The target is dynein light chain from Paragonimus: MSTELNALEKGSIVIRHLDLSEEMKMDAIKFSEEALQCKMAPKTMSFHIKQEFERKYGPVWHCVVGKNFASYVTHEAEHFIHFLLGDLGIILYKCGESSMRKTGDQVPEDYI

The starting antibody Fv, with its heavy (HC) and light (LC) chains each numbered sequentially: VH: EVQLVESGGGLVQPGGSLRLSCAASEFTFGIPEMSWVRQAPGKGLEWVSVIFLTGLTAYADSVKGRFTISRDNSKNTLYLQMNSLRAEDTGVYYCARWDKHALRYWGQGTLVTVSS VL: DIQMTQSPSSLSASVGDRVTITCQASQDIRNYLNWYQQKPGKAPKLLIFDATNLQTGVPSRFSASGSGTDFTFTISSLQPEDIATYYCHQSFRTATTFGQGTRLEIK

The predicted pose of the binder on its target:
């Protein structure tokens, strides 16, 4: 059963791992709330959060949103957060340098 | 249309307390961000506090530990509990609602005067 | 915190004049800069958000530009109803700050 996005607007936040400045933590929460309020699906949420962070803080950021995932990532020091918003897990981290990319990052087929 | 109406301002002695209320014109479950902004007489605007959709809060250093922002979504009302008031807290207090990166909707303000 | 410095602190201009107000941030705030109009005894009113975007219902004589640390607000042809104090506002940090204000009067 998927969590209803409107119900998550009432939800609590649980920080699992915090390696961000206080300001970046508040932004991660804010952009996630924006995505929920606009009723974005998890794939679109991850894109929104990543884009807003890159617009504000510069590239390169990565974001994963979902209920059941494990992760093991390399990130720059002081540039990682893992939190729950309701039952959605969110990780957001910075790693890598700006590089030329192919247009149209591939979207997993089960996220539409 | 969003309308915001503040109340609860008044005259209070230093060290006293007041609770401000801000009533919104419609039920807006999950309003993402609301702030209090104050203005001392003849002076500029100073941000006081914010509350996020999830209930997370932040405060200006000048009020941290003395003021508490909260809301009651069932009443569509924002609150500011002000304790240990000082003369420099005197001013008009506005509630305001964020729309993305700007304070788009403002109430009319309520005057708080802290004096002996 | 991020300091916002407006110039000038006050000015007088005639109806029809072009009016320019500047705002400087103490650090790079990208485009997280807003402009407000406040008439005496009234709440502030949002005019421009994200440095350049005109809020719905605001007359086209208002405009703004800039990014980073230097921002400009312009009234292309001053009208009598534009008498007010104007504030810039950074929303880059949660601890948001306003400029000290620019009081605009009509000669």

All structures and effects below were predicted computationally, and none was confirmed by experiment.

Next to the starting design, the first parent, the HC p.Thr57Ser/p.Ala58Val plus LC p.Phe92Leu variant was predicted to bind far worse. The two HC residues had only grazed target Met26, whereas LC Phe92 in CDR-L3 had rested against target Lys56 and made a backbone hydrogen bond to it. Losing that ring may have mattered, but the variant could not be placed reliably.

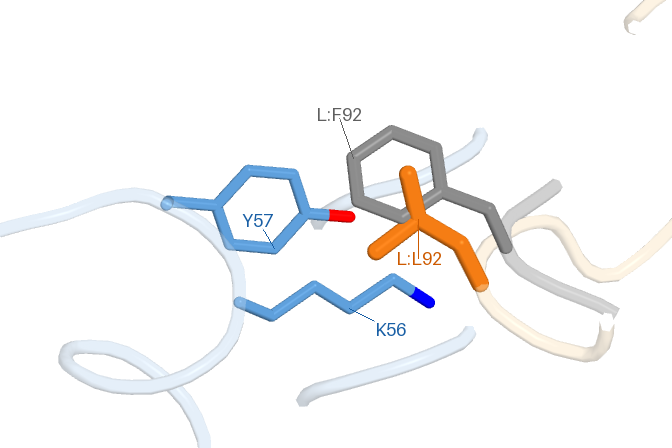
LC p.Phe92Leu beside target Lys56 and Tyr57, with the old side chain gray, the new one orange and target residues blue. In every panel, a dashed line is a polar contact in that particular model; a bond that most other predictions lack is treated as absent in the text.

The HC p.Ile31Phe/p.Leu53Glu plus LC p.Thr94Pro mutant was expected to bind far less avidly than the parent. HC Leu53 had lain against target Glu9 and Glu33, where another carboxylate would probably be repelled. LC Thr94 had hydrogen-bonded to target Glu23, and proline has neither its hydroxyl nor its backbone NH. No dependable complex emerged to check either idea.

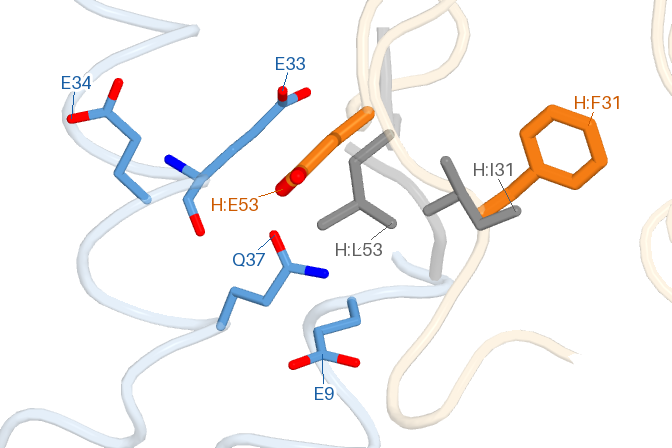
HC p.Ile31Phe/p.Leu53Glu near target Glu9, Glu33, Glu34 and Gln37.

The next step made HC p.Glu33Phe/p.Thr54His, and the computed outcome was a steep decline. HC Glu33 in CDR-H1 had formed a salt bridge with target Lys30, which phenylalanine cannot do. HC Thr54 in CDR-H2 had hydrogen-bonded to target Glu33. The new contacts were uncertain, so the blame could not be divided.

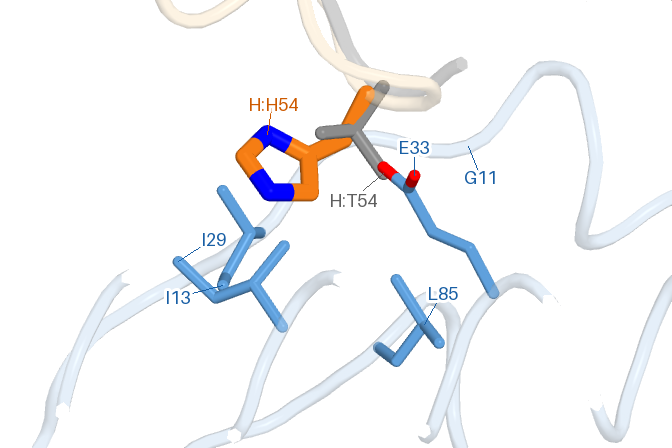
HC p.Thr54His among target Ile13, Ile29 and Glu33.

Compared with the parent, HC p.Thr54Tyr plus LC p.Arg93Lys/p.Thr94Val bound far worse in the prediction. Both LC residues had engaged target Glu23, arginine by packing and threonine by hydrogen bonds. Valine removed a hydroxyl there, and tyrosine may have been too large beside target Glu33, though the binding mode was unresolved.

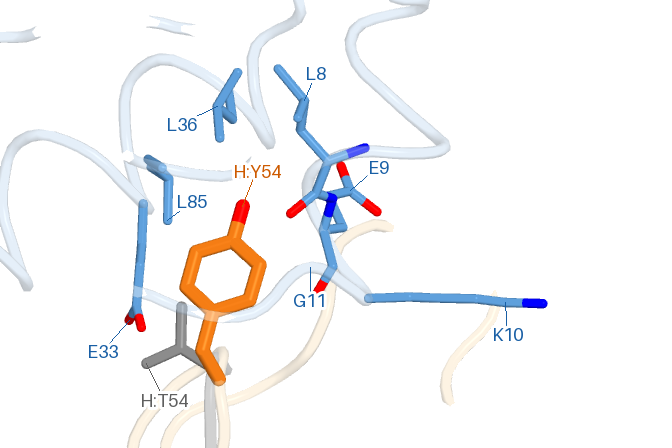
HC p.Thr54Tyr near target Glu9, Gly11 and Glu33.

The HC p.Phe29Trp plus LC p.Tyr32Trp/p.Phe92Leu mutant was modelled as a much weaker binder than the parent. LC Tyr32 in CDR-L1 had hydrogen-bonded to target Arg55 and lain along Arg55 and Lys56, the latter shared with LC Phe92. HC Phe29 had no lasting contact. Reshaping both LC rings plausibly spoiled their fit, but no trustworthy structure showed how.

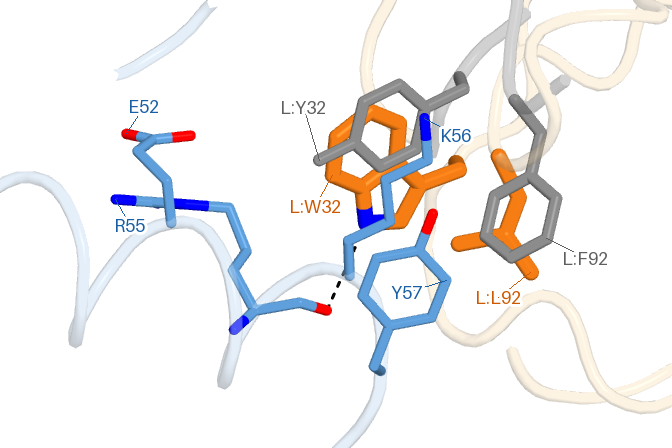
LC p.Tyr32Trp/p.Phe92Leu beside target Arg55 and Lys56.

With HC p.Phe52Tyr/p.Lys100Asp, the predicted result was a large drop in binding. HC Phe52 had leaned on target Met26, and HC Lys100 in CDR-H3 had made a backbone hydrogen bond to target Lys30. The variant's position was unclear, but a hydroxyl at a greasy contact or the charge reversal could each have been costly.

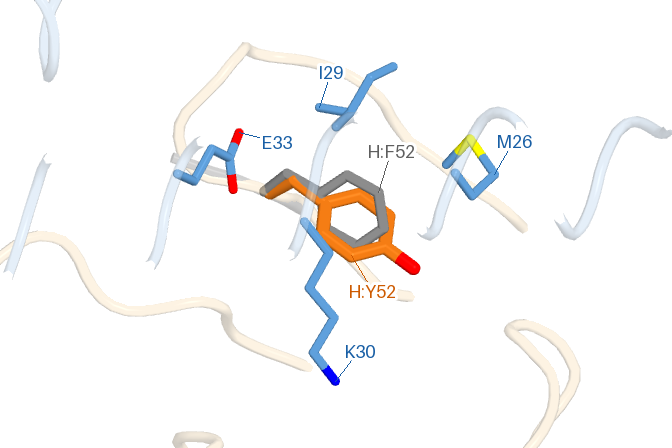
HC p.Phe52Tyr facing target Met26, Ile29 and Lys30.

Against the parent, the HC p.Phe29Asp/p.Lys100Phe variant was computed to bind far worse. HC Phe29 had not steadily touched the target, and the bond from HC Lys100 to target Lys30 used the backbone, which phenylalanine retains. With no reliable complex for the variant, the contacts did not explain this loss.

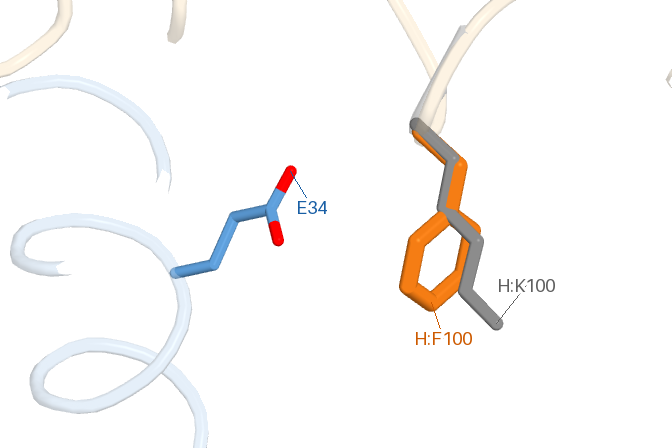
HC p.Lys100Phe next to target Glu34.

The LC p.Asn31Asp/p.Tyr32Leu/p.Phe92Ile mutant was expected to hold the target far less tightly than the parent. LC Asn31 had hydrogen-bonded to target Arg55, while the two rings had covered target Arg55 and Lys56. Flat aromatic faces suit long basic side chains, and branched replacements may have fitted poorly, although their placement was undetermined.

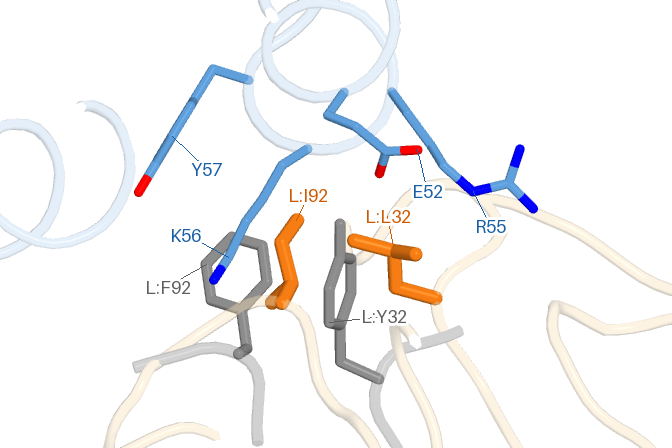
LC p.Tyr32Leu/p.Phe92Ile alongside target Arg55 and Lys56.

Another step combined HC p.Leu56Trp/p.Thr57Val with LC p.Ser91Glu, and modelled binding fell sharply. HC Leu56 had sat on target Met26 and Ile29, while HC Thr57 and LC Ser91 were marginal contacts. Tryptophan may have crowded that hydrophobic patch, but the prediction gave no credible arrangement to inspect.

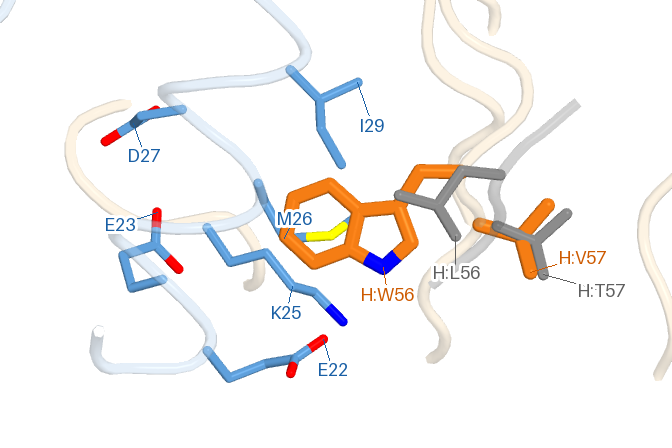
HC p.Leu56Trp/p.Thr57Val near target Met26 and Ile29.

Next to the parent, HC p.Gly30Arg/p.Leu56Ser plus LC p.Ala95Pro was predicted to bind worse. Serine offers little to replace leucine's packing against target Met26 and Ile29, which may account for some of the loss. HC Gly30 had merely brushed target Glu9, LC Ala95 had no consistent contact, and the new interface was too uncertain to read.

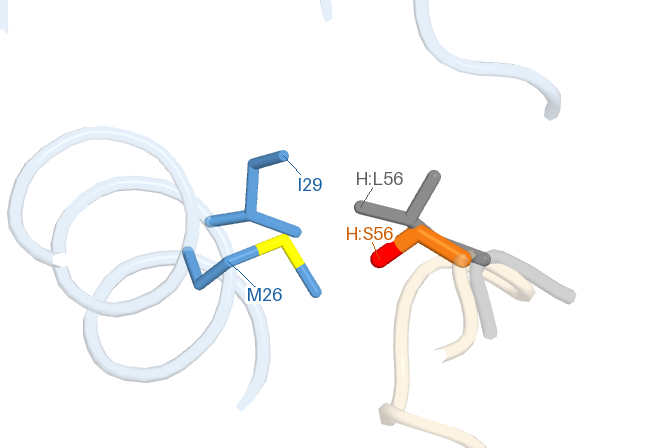
HC p.Leu56Ser opposite target Met26 and Ile29.

The HC p.Phe52Leu plus LC p.Asn31Asp mutant was expected to bind more avidly than the parent. HC Leu52 kept the contact with target Met26 and also reached Ile29, suggesting that a branched side chain suited this helical surface. LC Asp31 turned a hydrogen bond with target Arg55 into a salt bridge, and HC Leu53 picked up target Gln37. Either edit could have driven the gain, and both went into the new parent. LC p.Asn31Asp had earlier been part of a losing combination, so a poor result need not condemn every edit in it.

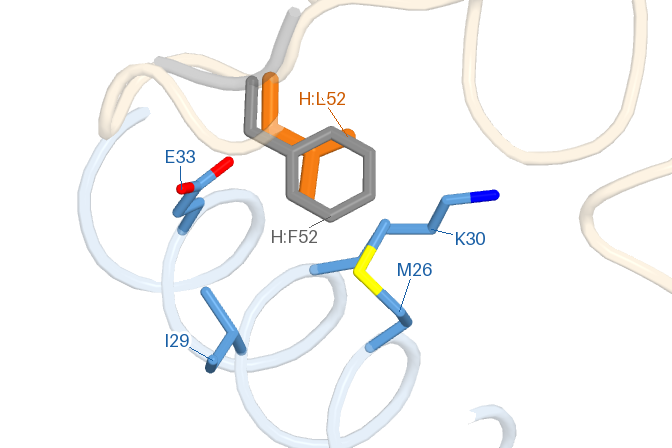
HC p.Phe52Leu facing target Met26, Ile29 and Lys30.

The binder then received HC p.His101Gln plus LC p.Tyr32Phe/p.Thr94Tyr, for a large computed decline. HC His101 had hydrogen-bonded to target Glu52 and Arg55, LC Tyr32 to target Arg55, and LC Thr94 to target Glu23. Disturbing these polar contacts together may have been too much, and the variant found no well-defined position.

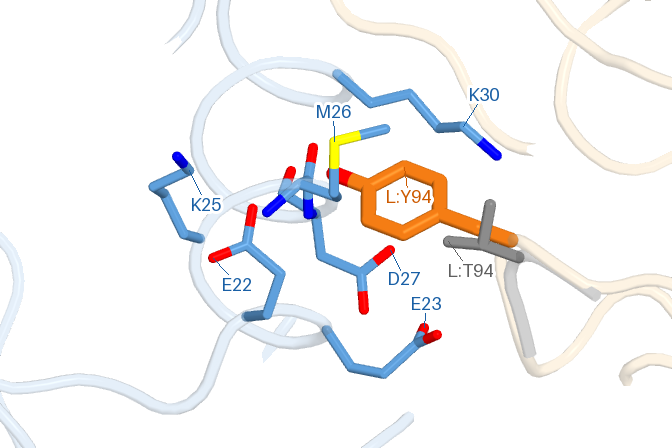
LC p.Thr94Tyr near target Glu22, Glu23 and Met26.

Relative to the parent, HC p.Leu53Pro plus LC p.Ser91Arg was modelled to bind far worse. HC Leu53 had touched target Glu9, Glu33 and Gln37, with a backbone hydrogen bond to Glu33 that proline probably could not keep. The arginine also put positive charge near target Lys56. Neither explanation could be checked against a reliable structure.

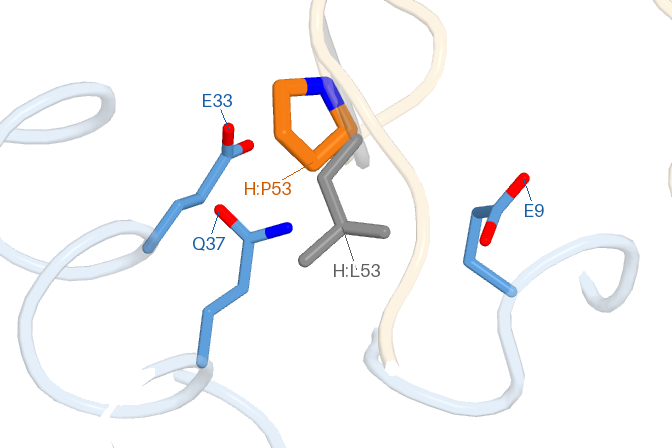
HC p.Leu53Pro beside target Glu9, Glu33 and Gln37.

The HC p.Thr54Val/p.Lys100Phe plus LC p.Asn53Lys mutant was predicted to bind more tightly than the parent, and replaced it. HC Val54, close to threonine in shape, gave up the side-chain hydrogen bond to target Glu33 and the contact with Ile29, but kept the backbone bond and the packing against Ile13 and Glu33. HC Lys100 had by now only skimmed target Glu34, whereas phenylalanine settled against target Glu34, Cys38 and His48 and made a backbone hydrogen bond to Lys30. LC position 53 stayed out of steady contact.

The added packing plausibly outweighed a new close approach between the like charges of HC Glu33 and target Glu34, although no edit was isolated. The earlier loss with HC p.Lys100Phe may therefore have reflected its partner, HC p.Phe29Asp, or the different parent.

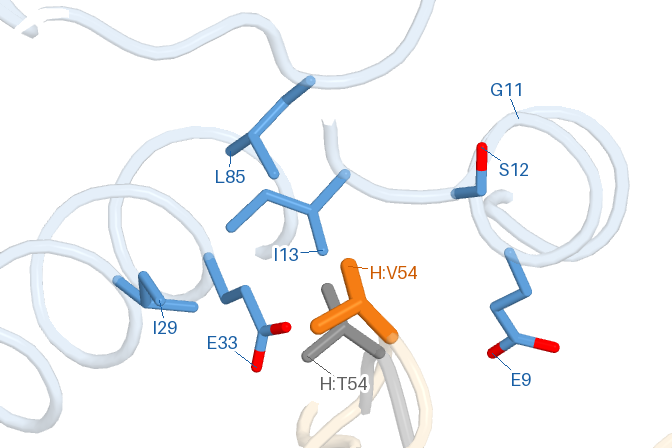
HC p.Thr54Val among target Ile13, Ile29 and Glu33.

The following step made HC p.Phe29Gly/p.Asp99Met plus LC p.Tyr32Phe, and the computed outcome was an improvement. In this parent LC Tyr32 no longer hydrogen-bonded to target Arg55, and phenylalanine preserved its packing against Arg55 and Lys56. HC Gly29 just brushed target Leu5, and HC position 99 had no stable contact before or after.

The benefit may have been indirect. HC His101 gained packing against target Phe31, LC Arg30 against target Lys56, and LC Asp31 against target Arg55. The like-charge approach at HC Glu33 disappeared, though HC Leu56 lost target Met26. All three edits were carried forward.

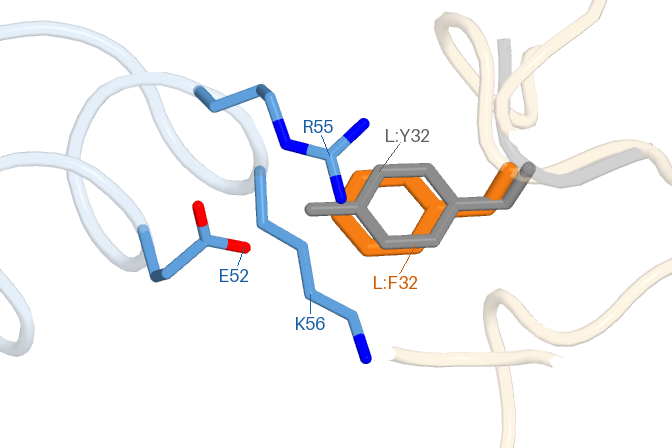
LC p.Tyr32Phe beside target Glu52, Arg55 and Lys56.

Next to this parent, the LC p.Phe32Asn/p.Phe92Leu variant was predicted to bind far worse. It removed both rings lying against target Arg55 and Lys56, and could not be docked convincingly. Every variant that replaced LC Phe92 fared badly, which suggests that this ring mattered, though it was never edited alone.

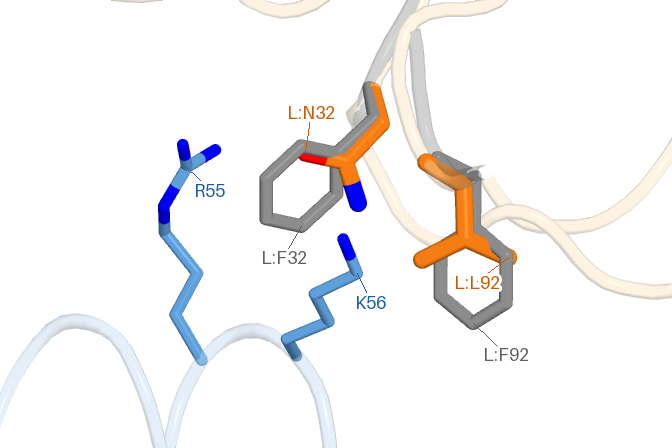
LC p.Phe32Asn/p.Phe92Leu alongside target Arg55 and Lys56.

The HC p.Leu53Ala plus LC p.Thr94Tyr mutant was expected to bind less avidly than the parent. HC Ala53 kept the backbone bond and packing with target Glu33 but no longer reached Leu8 or Gln37. LC Tyr94 spread over target Glu22, Glu23 and Met26, retaining the backbone bond to Glu23 but not the side-chain one. Packing also lapsed between HC Leu52 and target Lys30, LC Arg30 and target Lys56, and LC Asp31 and target Arg55. The tyrosine's extra surface apparently did not repay these losses.

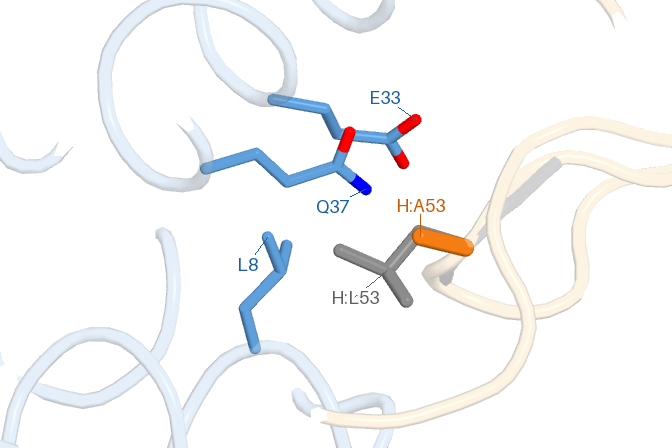
HC p.Leu53Ala beside target Leu8, Glu33 and Gln37.

With HC p.Leu53Ala/p.His101Ser plus LC p.Ser91Thr, the modelled outcome was a steep decline. Besides shortening HC Leu53 again, this removed the histidine that lay against target Phe31 and hydrogen-bonded to Glu52 and Arg55. Serine was probably too short to do the same. The complex was unresolved, however, so the edit at LC Ser91, which had only grazed target Lys56, could also have contributed.

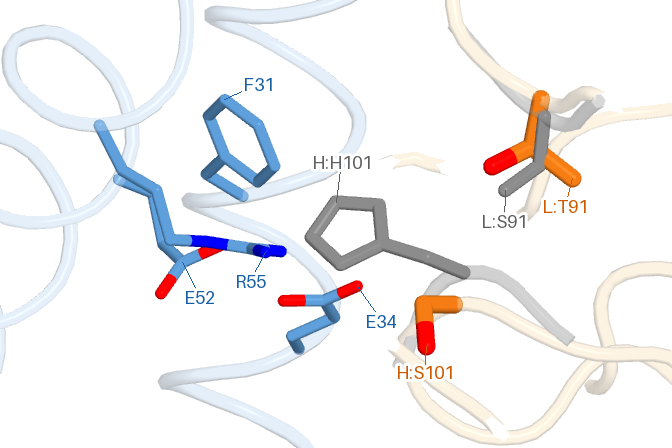
HC p.His101Ser and LC p.Ser91Thr near target Phe31, Glu52 and Arg55.

The best design carried HC p.Phe29Gly/p.Phe52Leu/p.Thr54Val/p.Asp99Met/p.Lys100Phe and LC p.Asn31Asp/p.Tyr32Phe/p.Asn53Lys. It was predicted to bind far better than the start, with a confidently modelled interface.

Its sequence: VH: EVQLVESGGGLVQPGGSLRLSCAASEFTGGIPEMSWVRQAPGKGLEWVSVILLVGLTAYADSVKGRFTISRDNSKNTLYLQMNSLRAEDTGVYYCARWMFHALRYWGQGTLVTVSS VL: DIQMTQSPSSLSASVGDRVTITCQASQDIRDFLNWYQQKPGKAPKLLIFDATKLQTGVPSRFSASGSGTDFTFTISSLQPEDIATYYCHQSFRTATTFGQGTRLEIK

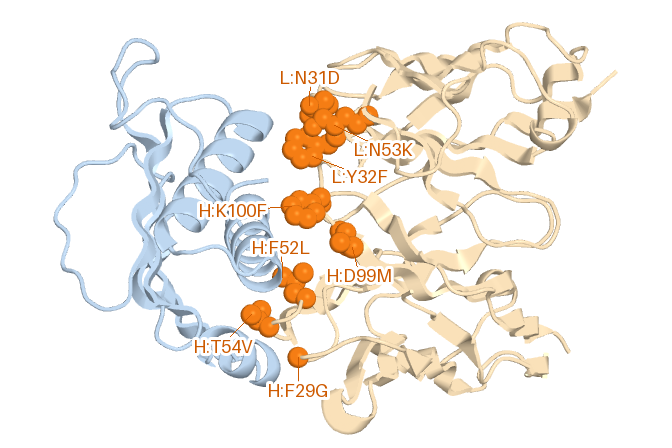
The whole final complex, with the target pale blue, the binder pale orange and side chains that differ from the start as orange spheres.

For this target, the predictions favor branched hydrophobic residues in CDR-H2: HC Leu52 against target Met26, Ile29 and Lys30, HC Leu53 reaching target Leu8 and Gln37, and a compact HC Val54 by target Ile13. The backbone at the latter two positions should stay free to bond with target Glu33. In CDR-H3 they favor an aromatic HC Phe100 against target Glu34, Cys38 and His48, with HC His101 linking target Glu52 and Arg55.

They also favor acids opposite the target's basic residues, with HC Glu33 at target Lys30 and LC Asp31 and Asp50 at target Arg55. Rings at LC positions 32 and 92 cover target Arg55 and Lys56, with no hydroxyl required, while LC Arg30 bonds to the backbone of that lysine. LC Arg93 and the small, hydrogen-bonding LC Thr94 hold target Glu23.

The predictions argue against removing those LC rings, breaking the polar contacts at HC Glu33, HC His101 or LC Thr94, putting large rings at HC positions 54 or 56, and placing alanine, proline or an acid at HC position 53. Because every step combined edits, these preferences remain inferences from combinations.